# Nanobody mutations against Peptoniphilus GrdX

The target was the GrdX protein from Peptoniphilus: MIALKDRYIVITNNSIFKDREDTIYIEGDFIDVLKSVRDYMHKGYLAISHPLPASIRMILSPVRSVIMVDNYSDQELYNKTLEIVESSIISYTNTMGIRKPDYKNIEDYKIIDKNLLYSSFDELHKEKKLVSQLLKEVEI

The starting nanobody, numbered sequentially along its chain: QLQLVESGGGLVQAGGSMRLSCAASGTFYGNYAGWHRQAPGKQRELVAKITGDEAYYDDSVKGRFTISRDNTKNTVYLQMNSLKVEDTAVYYCAAGDPYNFFDQYWGQGTQVTVSS

All structures and binding outcomes described here were predicted by computer, not measured.

## Trial 1: Y29Q and A94Y

In the starting design, the first template, Tyr29 of CDR1 rested against target Asp6, and Ala94 of CDR3 grazed target Glu21. They became glutamine and tyrosine, respectively. The variant ranked far worse and could not be placed reliably on the target. Lost packing at position 29 or crowding at 94 could have been responsible.

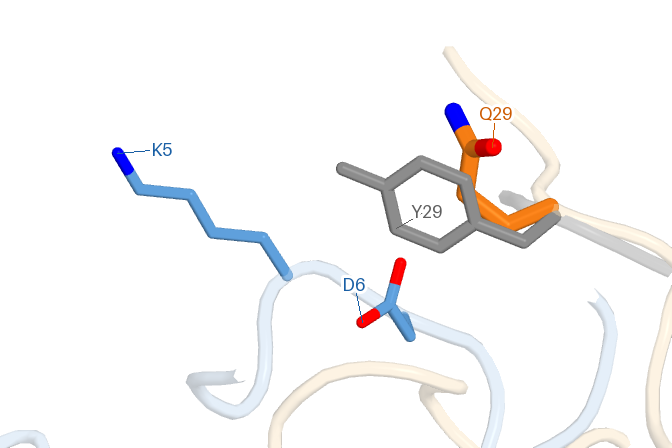
Y29Q near target Lys5 and Asp6, with the old side chain in gray, the new one in orange and target residues in blue. In every panel, a dashed line is a polar contact in that particular model; the discussion ignores those that don't recur across predictions.

## Trial 2: Y56M

Methionine replaced Tyr56, a CDR2 residue with no consistent target contact. The modelled interaction was essentially unchanged, and the template stayed. Met56 only brushed target Tyr25, suggesting that neither side chain contributed much in this setting.

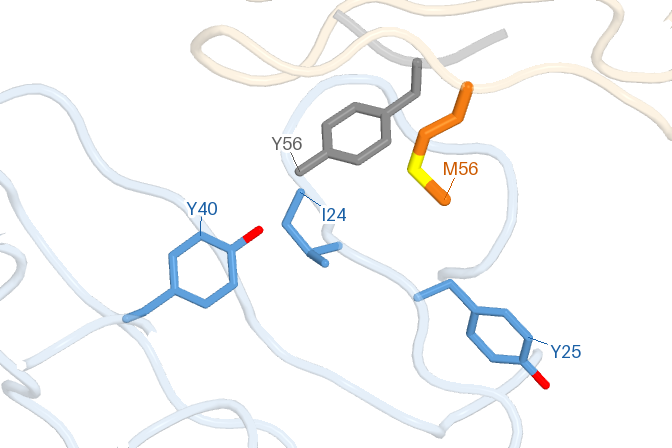
Y56M with target Ile24, Tyr25 and Tyr40.

## Trial 3: D53A

Asp53 in CDR2, which lay close to the like charge of target Asp70, was trimmed to alanine. The design ranked about the same, and the mutation was not kept. Ala53 made a glancing contact with target Tyr45. Any repulsion between the carboxylates had probably been mild, as is common where water screens charges.

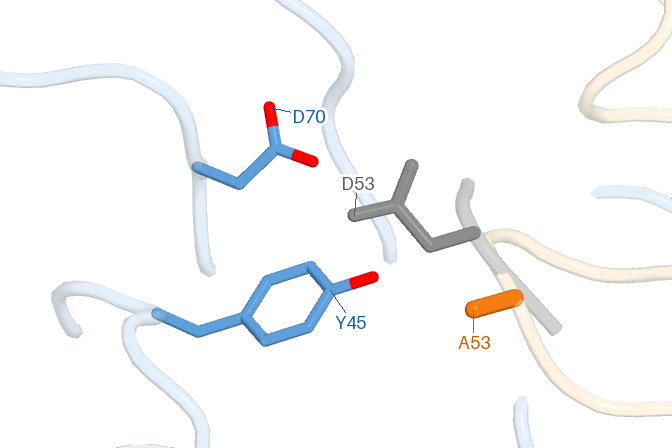
D53A beside target Tyr45 and Asp70.

## Trial 4: T51V and G52L

Two CDR2 neighbours changed together. Thr51, which became valine, contacted target Ile9 and the stretch from Glu21 to Ile24, hydrogen bonding to the backbone of Glu21 and Thr23. Gly52, which became leucine, scarcely reached target Ile9 and Tyr45. The pair was predicted to bind better and entered the template.

Val51 sat against target Asp22 and Ile24, while Leu52 met target Arg7, Ile9 and Tyr45. Binder Asp53 was no longer close to target Asp70, and binder Glu54 and Tyr99 lost, respectively, their packing against target Tyr40 and a backbone hydrogen bond to target His125. Covering nonpolar surface plausibly outweighed the lost hydrogen bonds, though neither mutation could be credited alone.

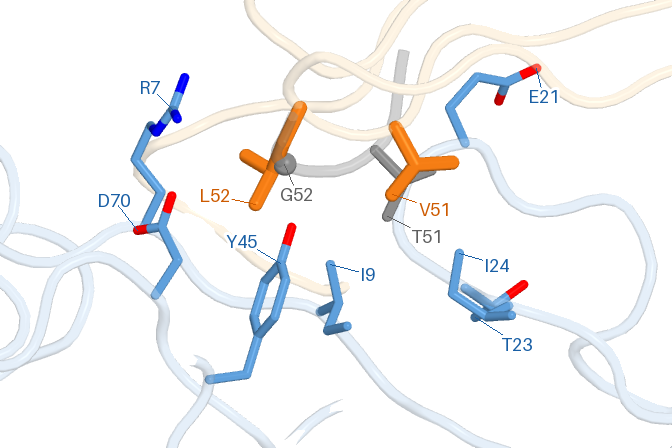
T51V and G52L among target Arg7, Ile9, Glu21, Thr23, Ile24 and Tyr45.

## Trial 5: Y56L and F102V

In the new template, binder Tyr56 leaned on target Ile24 and hydrogen bonded to target Tyr40, while Phe102 of CDR3 lay against target Tyr118 and Phe121. Changing them to leucine and valine brought a large predicted loss, with no convincing bound arrangement. Valine may have been too short to reach the target's aromatic pair, but the loss of Tyr56 could also have counted.

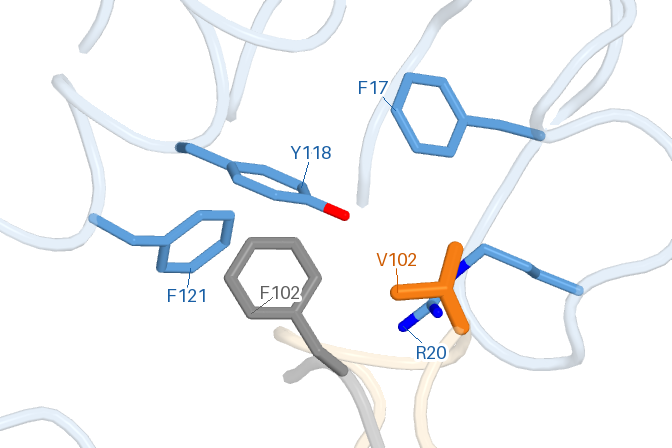
F102V, overlaid on the template's pose, with target Phe17, Arg20, Tyr118 and Phe121.

## Trial 6: Y32H and D53K

Histidine replaced Tyr32 of CDR1, which contacted target Tyr8, Glu21 and Asp22 and hydrogen bonded to the Tyr8 backbone. Lysine replaced binder Asp53, by now in a salt bridge with target Arg7. The modelled interaction got much weaker, and the nanobody's position became uncertain. Histidine probably could not match the reach of the tyrosine hydroxyl, and lysine would have faced a positive charge; either might have sufficed.

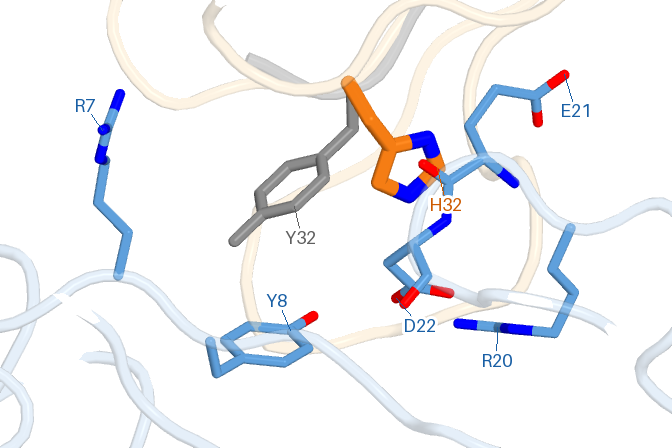
Y32H, superimposed on the template's pose, with target Arg7, Tyr8, Glu21 and Asp22.

## Trial 7: P98L

Pro98 in CDR3 had no persistent contact with the target and was changed to leucine. This variant was predicted to bind far worse.

Leu98 reached target Arg7, binder Tyr32 picked up target Arg7 and Ile9, and binder Tyr99 regained its backbone hydrogen bond to target His125. However, binder Val51, Leu52 and Phe101 parted from target Asp22, Arg7 and Tyr8, respectively. Proline restricts the backbone, so these scattered changes suggested that it had held CDR3 in a useful shape.

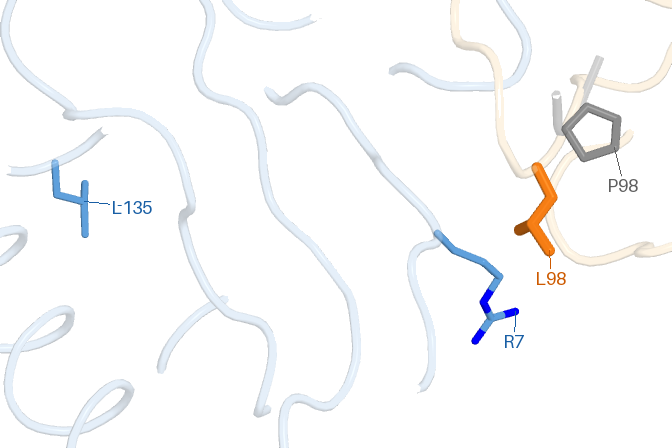
P98L with target Arg7 and Leu135.

## Trial 8: F101T and F102Y

Phe101 of CDR3 touched target Tyr8, Arg20, Leu117 and Phe121, and its backbone hydrogen bonded to Arg20. Its neighbour Phe102 lay against target Tyr118 and Phe121. With threonine at 101 and tyrosine at 102, the design ranked worse.

Thr101 kept the backbone bond but packed only against target Phe121. Tyr102 retained target Tyr118 and added a hydrogen bond to target Asp122. That polar contact apparently did not repay the lost aromatic packing, although the two mutations' effects were not separated.

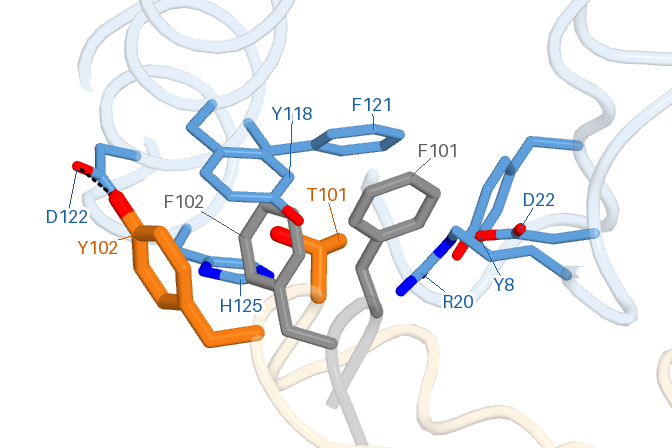
F101T and F102Y with target Tyr8, Arg20, Tyr118, Phe121 and Asp122.

## Trial 9: F28I and Y56W

Phe28 in CDR1, which had no regular partner on the target, became isoleucine. Binder Tyr56, which engaged target Ile24 and Tyr40, became tryptophan. Predicted binding hardly moved, so the template was retained.

Neither new side chain settled on the target. Binder Leu52 traded target Arg7 for Tyr40, and the backbones of binder Asp97 and Phe101 hydrogen bonded to target Tyr8, while binder His36 and Val51 lost some packing. Tyr56 seemed dispensable, perhaps because these adjustments compensated.

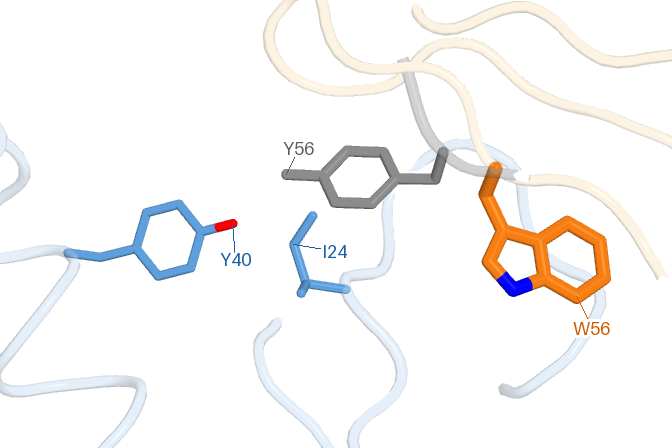
Y56W near target Ile24 and Tyr40.

## Trial 10: G34V

Gly34 of CDR1, in marginal contact with target Glu21, was changed to valine. The predicted loss was large, and no dependable complex emerged. In the starting design, target Glu21 had hydrogen bonded to binder His36 and Gln104, so a branched nonpolar group here may have crowded the carboxylate out of a snug polar site.

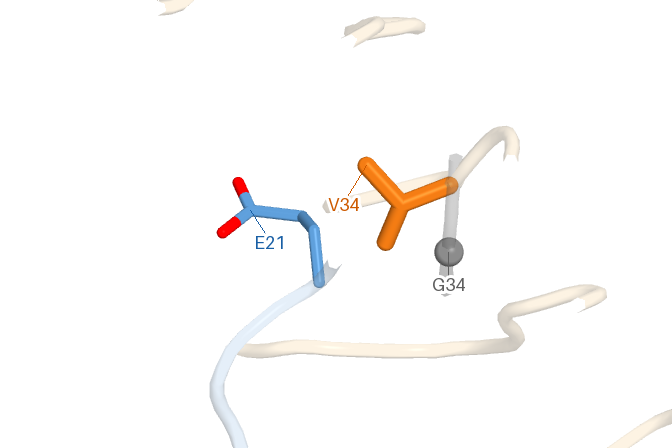
G34V next to target Glu21.

## Trial 11: L52R and P98L

Binder Leu52, which covered target Arg7, Ile9 and Tyr45, became arginine, and binder Pro98, without a lasting contact, again became leucine. The combination ranked far worse.

The nanobody shifted on the target. Arg52 hydrogen bonded to the backbone of target Lys43 and Asp70 and stayed against Tyr45, while Leu98 met target Arg7. Most other changes echoed trial 7. Since P98L alone had been so costly, this result said little about arginine at 52.

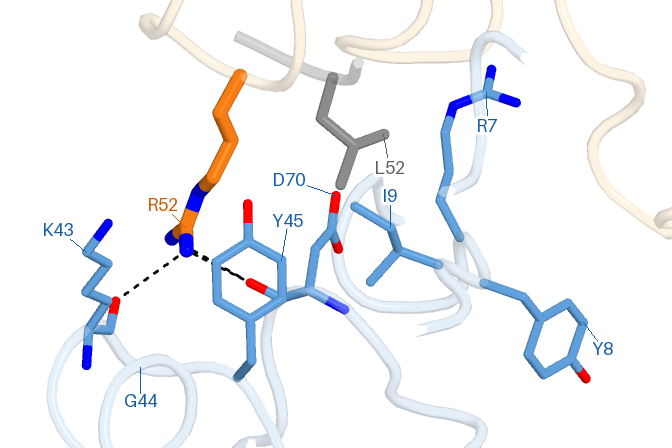
L52R with target Arg7, Ile9, Lys43, Tyr45 and Asp70.

## Trial 12: L52F

This time only binder Leu52 changed, putting phenylalanine where leucine had met target Arg7, Ile9 and Tyr45. The modelled interaction got weaker.

The ring kept target Ile9 and Tyr45 but exchanged Arg7 for Val69 and Asp70. Binder Ala94 and Phe101 gained contacts with target Glu21 and Thr23, whereas binder Tyr32 and Val51 lost their packing against target Tyr8 and Asp22. The larger, flatter side chain probably nudged its neighbours out of a better fit.

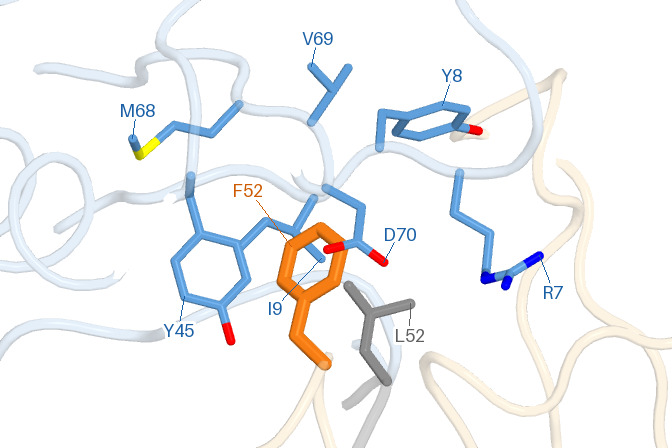
L52F among target Arg7, Ile9, Tyr45, Val69 and Asp70.

## Trial 13: P98S

Binder Pro98, still lacking a stable target partner, was replaced by serine. The design was predicted to bind much worse. Ser98 skimmed target Tyr8, and binder Val51 lost target Asp22, too little to explain such a drop. With a small polar residue faring as poorly as leucine, the missing backbone restraint was the likeliest common cause.

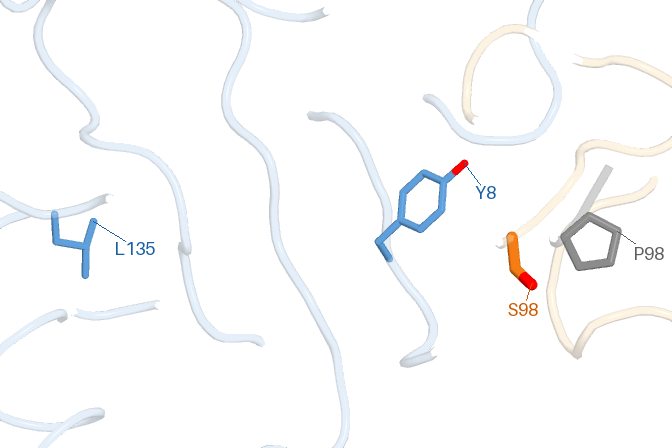
P98S with target Tyr8 and Leu135.

## Trial 14: K49L and V51M

Lys49 in CDR2 hydrogen bonded to the backbone of target Arg20 and Thr23 and to the Thr23 side chain, while binder Val51 rested on target Asp22 and Ile24. They became leucine and methionine. A large predicted loss followed, without a well-defined binding mode. Leucine's side chain cannot donate hydrogen bonds, which offered one explanation, but methionine might also have been too long for its site.

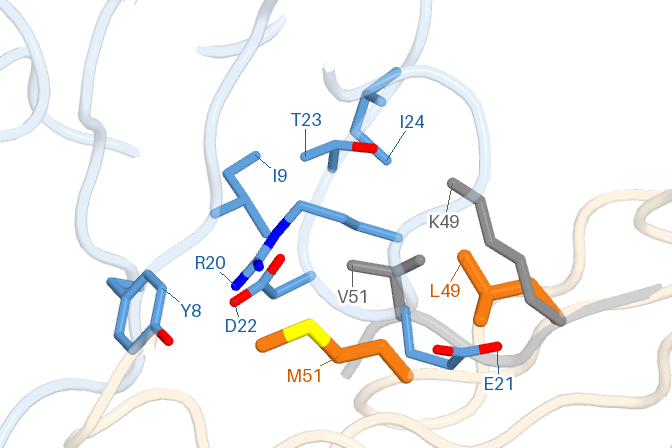
K49L and V51M, placed on the template's pose, along target Arg20 to Ile24.

## Trial 15: G96V

Gly96 of CDR3, in marginal contact with target Glu21, was changed to valine. The modelled interaction got stronger, and this variant became the template.

Val96 packed against target Asp22, and binder Pro98 gained a contact with target Asp6. Valine may have filled an empty space while stiffening the loop. The same substitution near the same glutamate had been very costly at binder position 34, presumably because there was less room there.

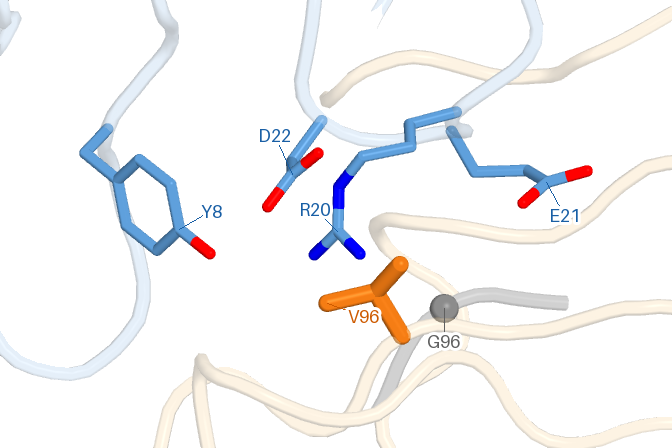
G96V with target Tyr8, Arg20, Glu21 and Asp22.

## Trial 16: Y32A and P98L

Alanine replaced binder Tyr32, which still contacted target Tyr8, Glu21 and Asp22 and hydrogen bonded to the Tyr8 backbone. Leucine replaced binder Pro98, now lying against target Lys5 and Asp6. The variant ranked far worse and had no trustworthy placement. Removing the tyrosine ring probably hurt, but P98L could have accounted for the result by itself.

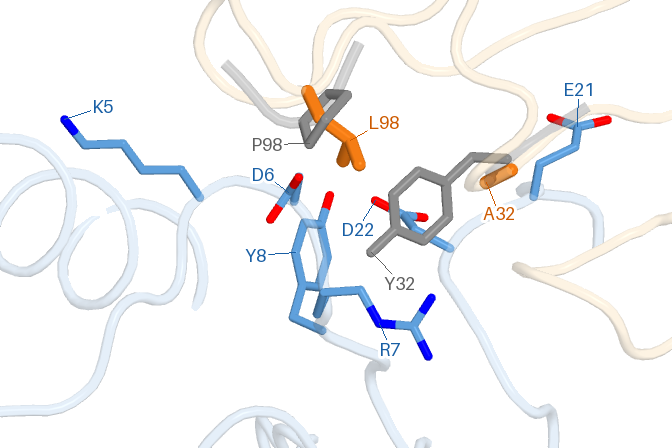
Y32A and P98L, overlaid on the template's pose, with target Lys5, Asp6, Tyr8, Glu21 and Asp22.

## Trial 17: Y99Q

Tyr99 of CDR3, which also lay against target Lys5 and Asp6, became glutamine. There was no clear predicted gain or loss, and the template stood. Gln99 only grazed target Lys5 and His125, suggesting that the ring's contacts with those charged residues had been worth little.

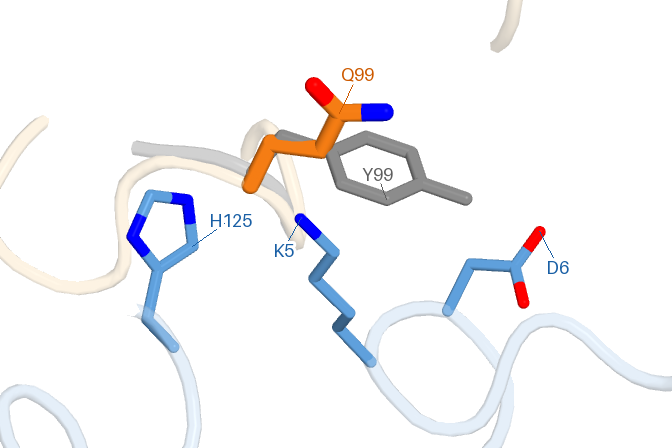
Y99Q near target Lys5, Asp6 and His125.

## The final design: T51V, G52L and G96V

The best design carried the mutations from trials 4 and 15. It ranked far better than the starting nanobody, and its interface was predicted with confidence.

Final sequence: QLQLVESGGGLVQAGGSMRLSCAASGTFYGNYAGWHRQAPGKQRELVAKIVLDEAYYDDSVKGRFTISRDNTKNTVYLQMNSLKVEDTAVYYCAAVDPYNFFDQYWGQGTQVTVSS

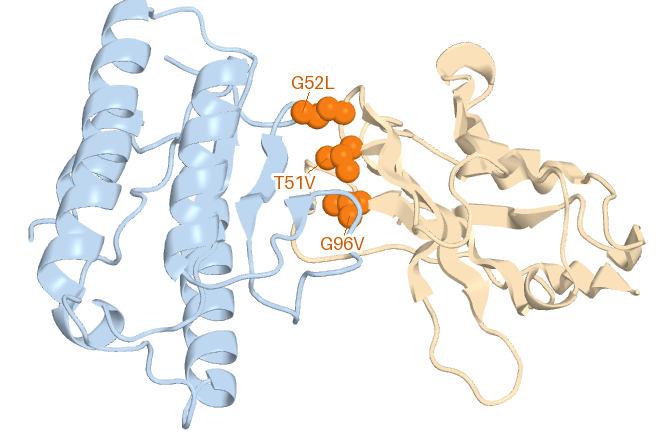
The whole final complex, with GrdX in pale blue, the nanobody in pale orange and the side chains changed by T51V, G52L and G96V as orange spheres.

The predictions favored a binder that met the target's Asp19 to Ile24 stretch with polar groups flanked by compact nonpolar ones. Binder His36 and Gln104 hydrogen bonded to target Glu21, and binder Lys49 to the backbone of target Arg20 and Thr23. Valines at binder positions 51 and 96 packed against target Asp22, while leucine at 52 suited the target's Arg7, Ile9 and Tyr45 patch better than phenylalanine did.

They also favored keeping the binder's aromatic residues at 32, against target Tyr8, and at 101 and 102, against the target helix bearing Tyr118 and Phe121, although these, like Lys49, were only changed in double mutants. Binder positions 56 and 99 were more tolerant. On these predictions, the clearest things to avoid in the binder were replacing Pro98, putting a branched side chain at Gly34 and overfilling position 52.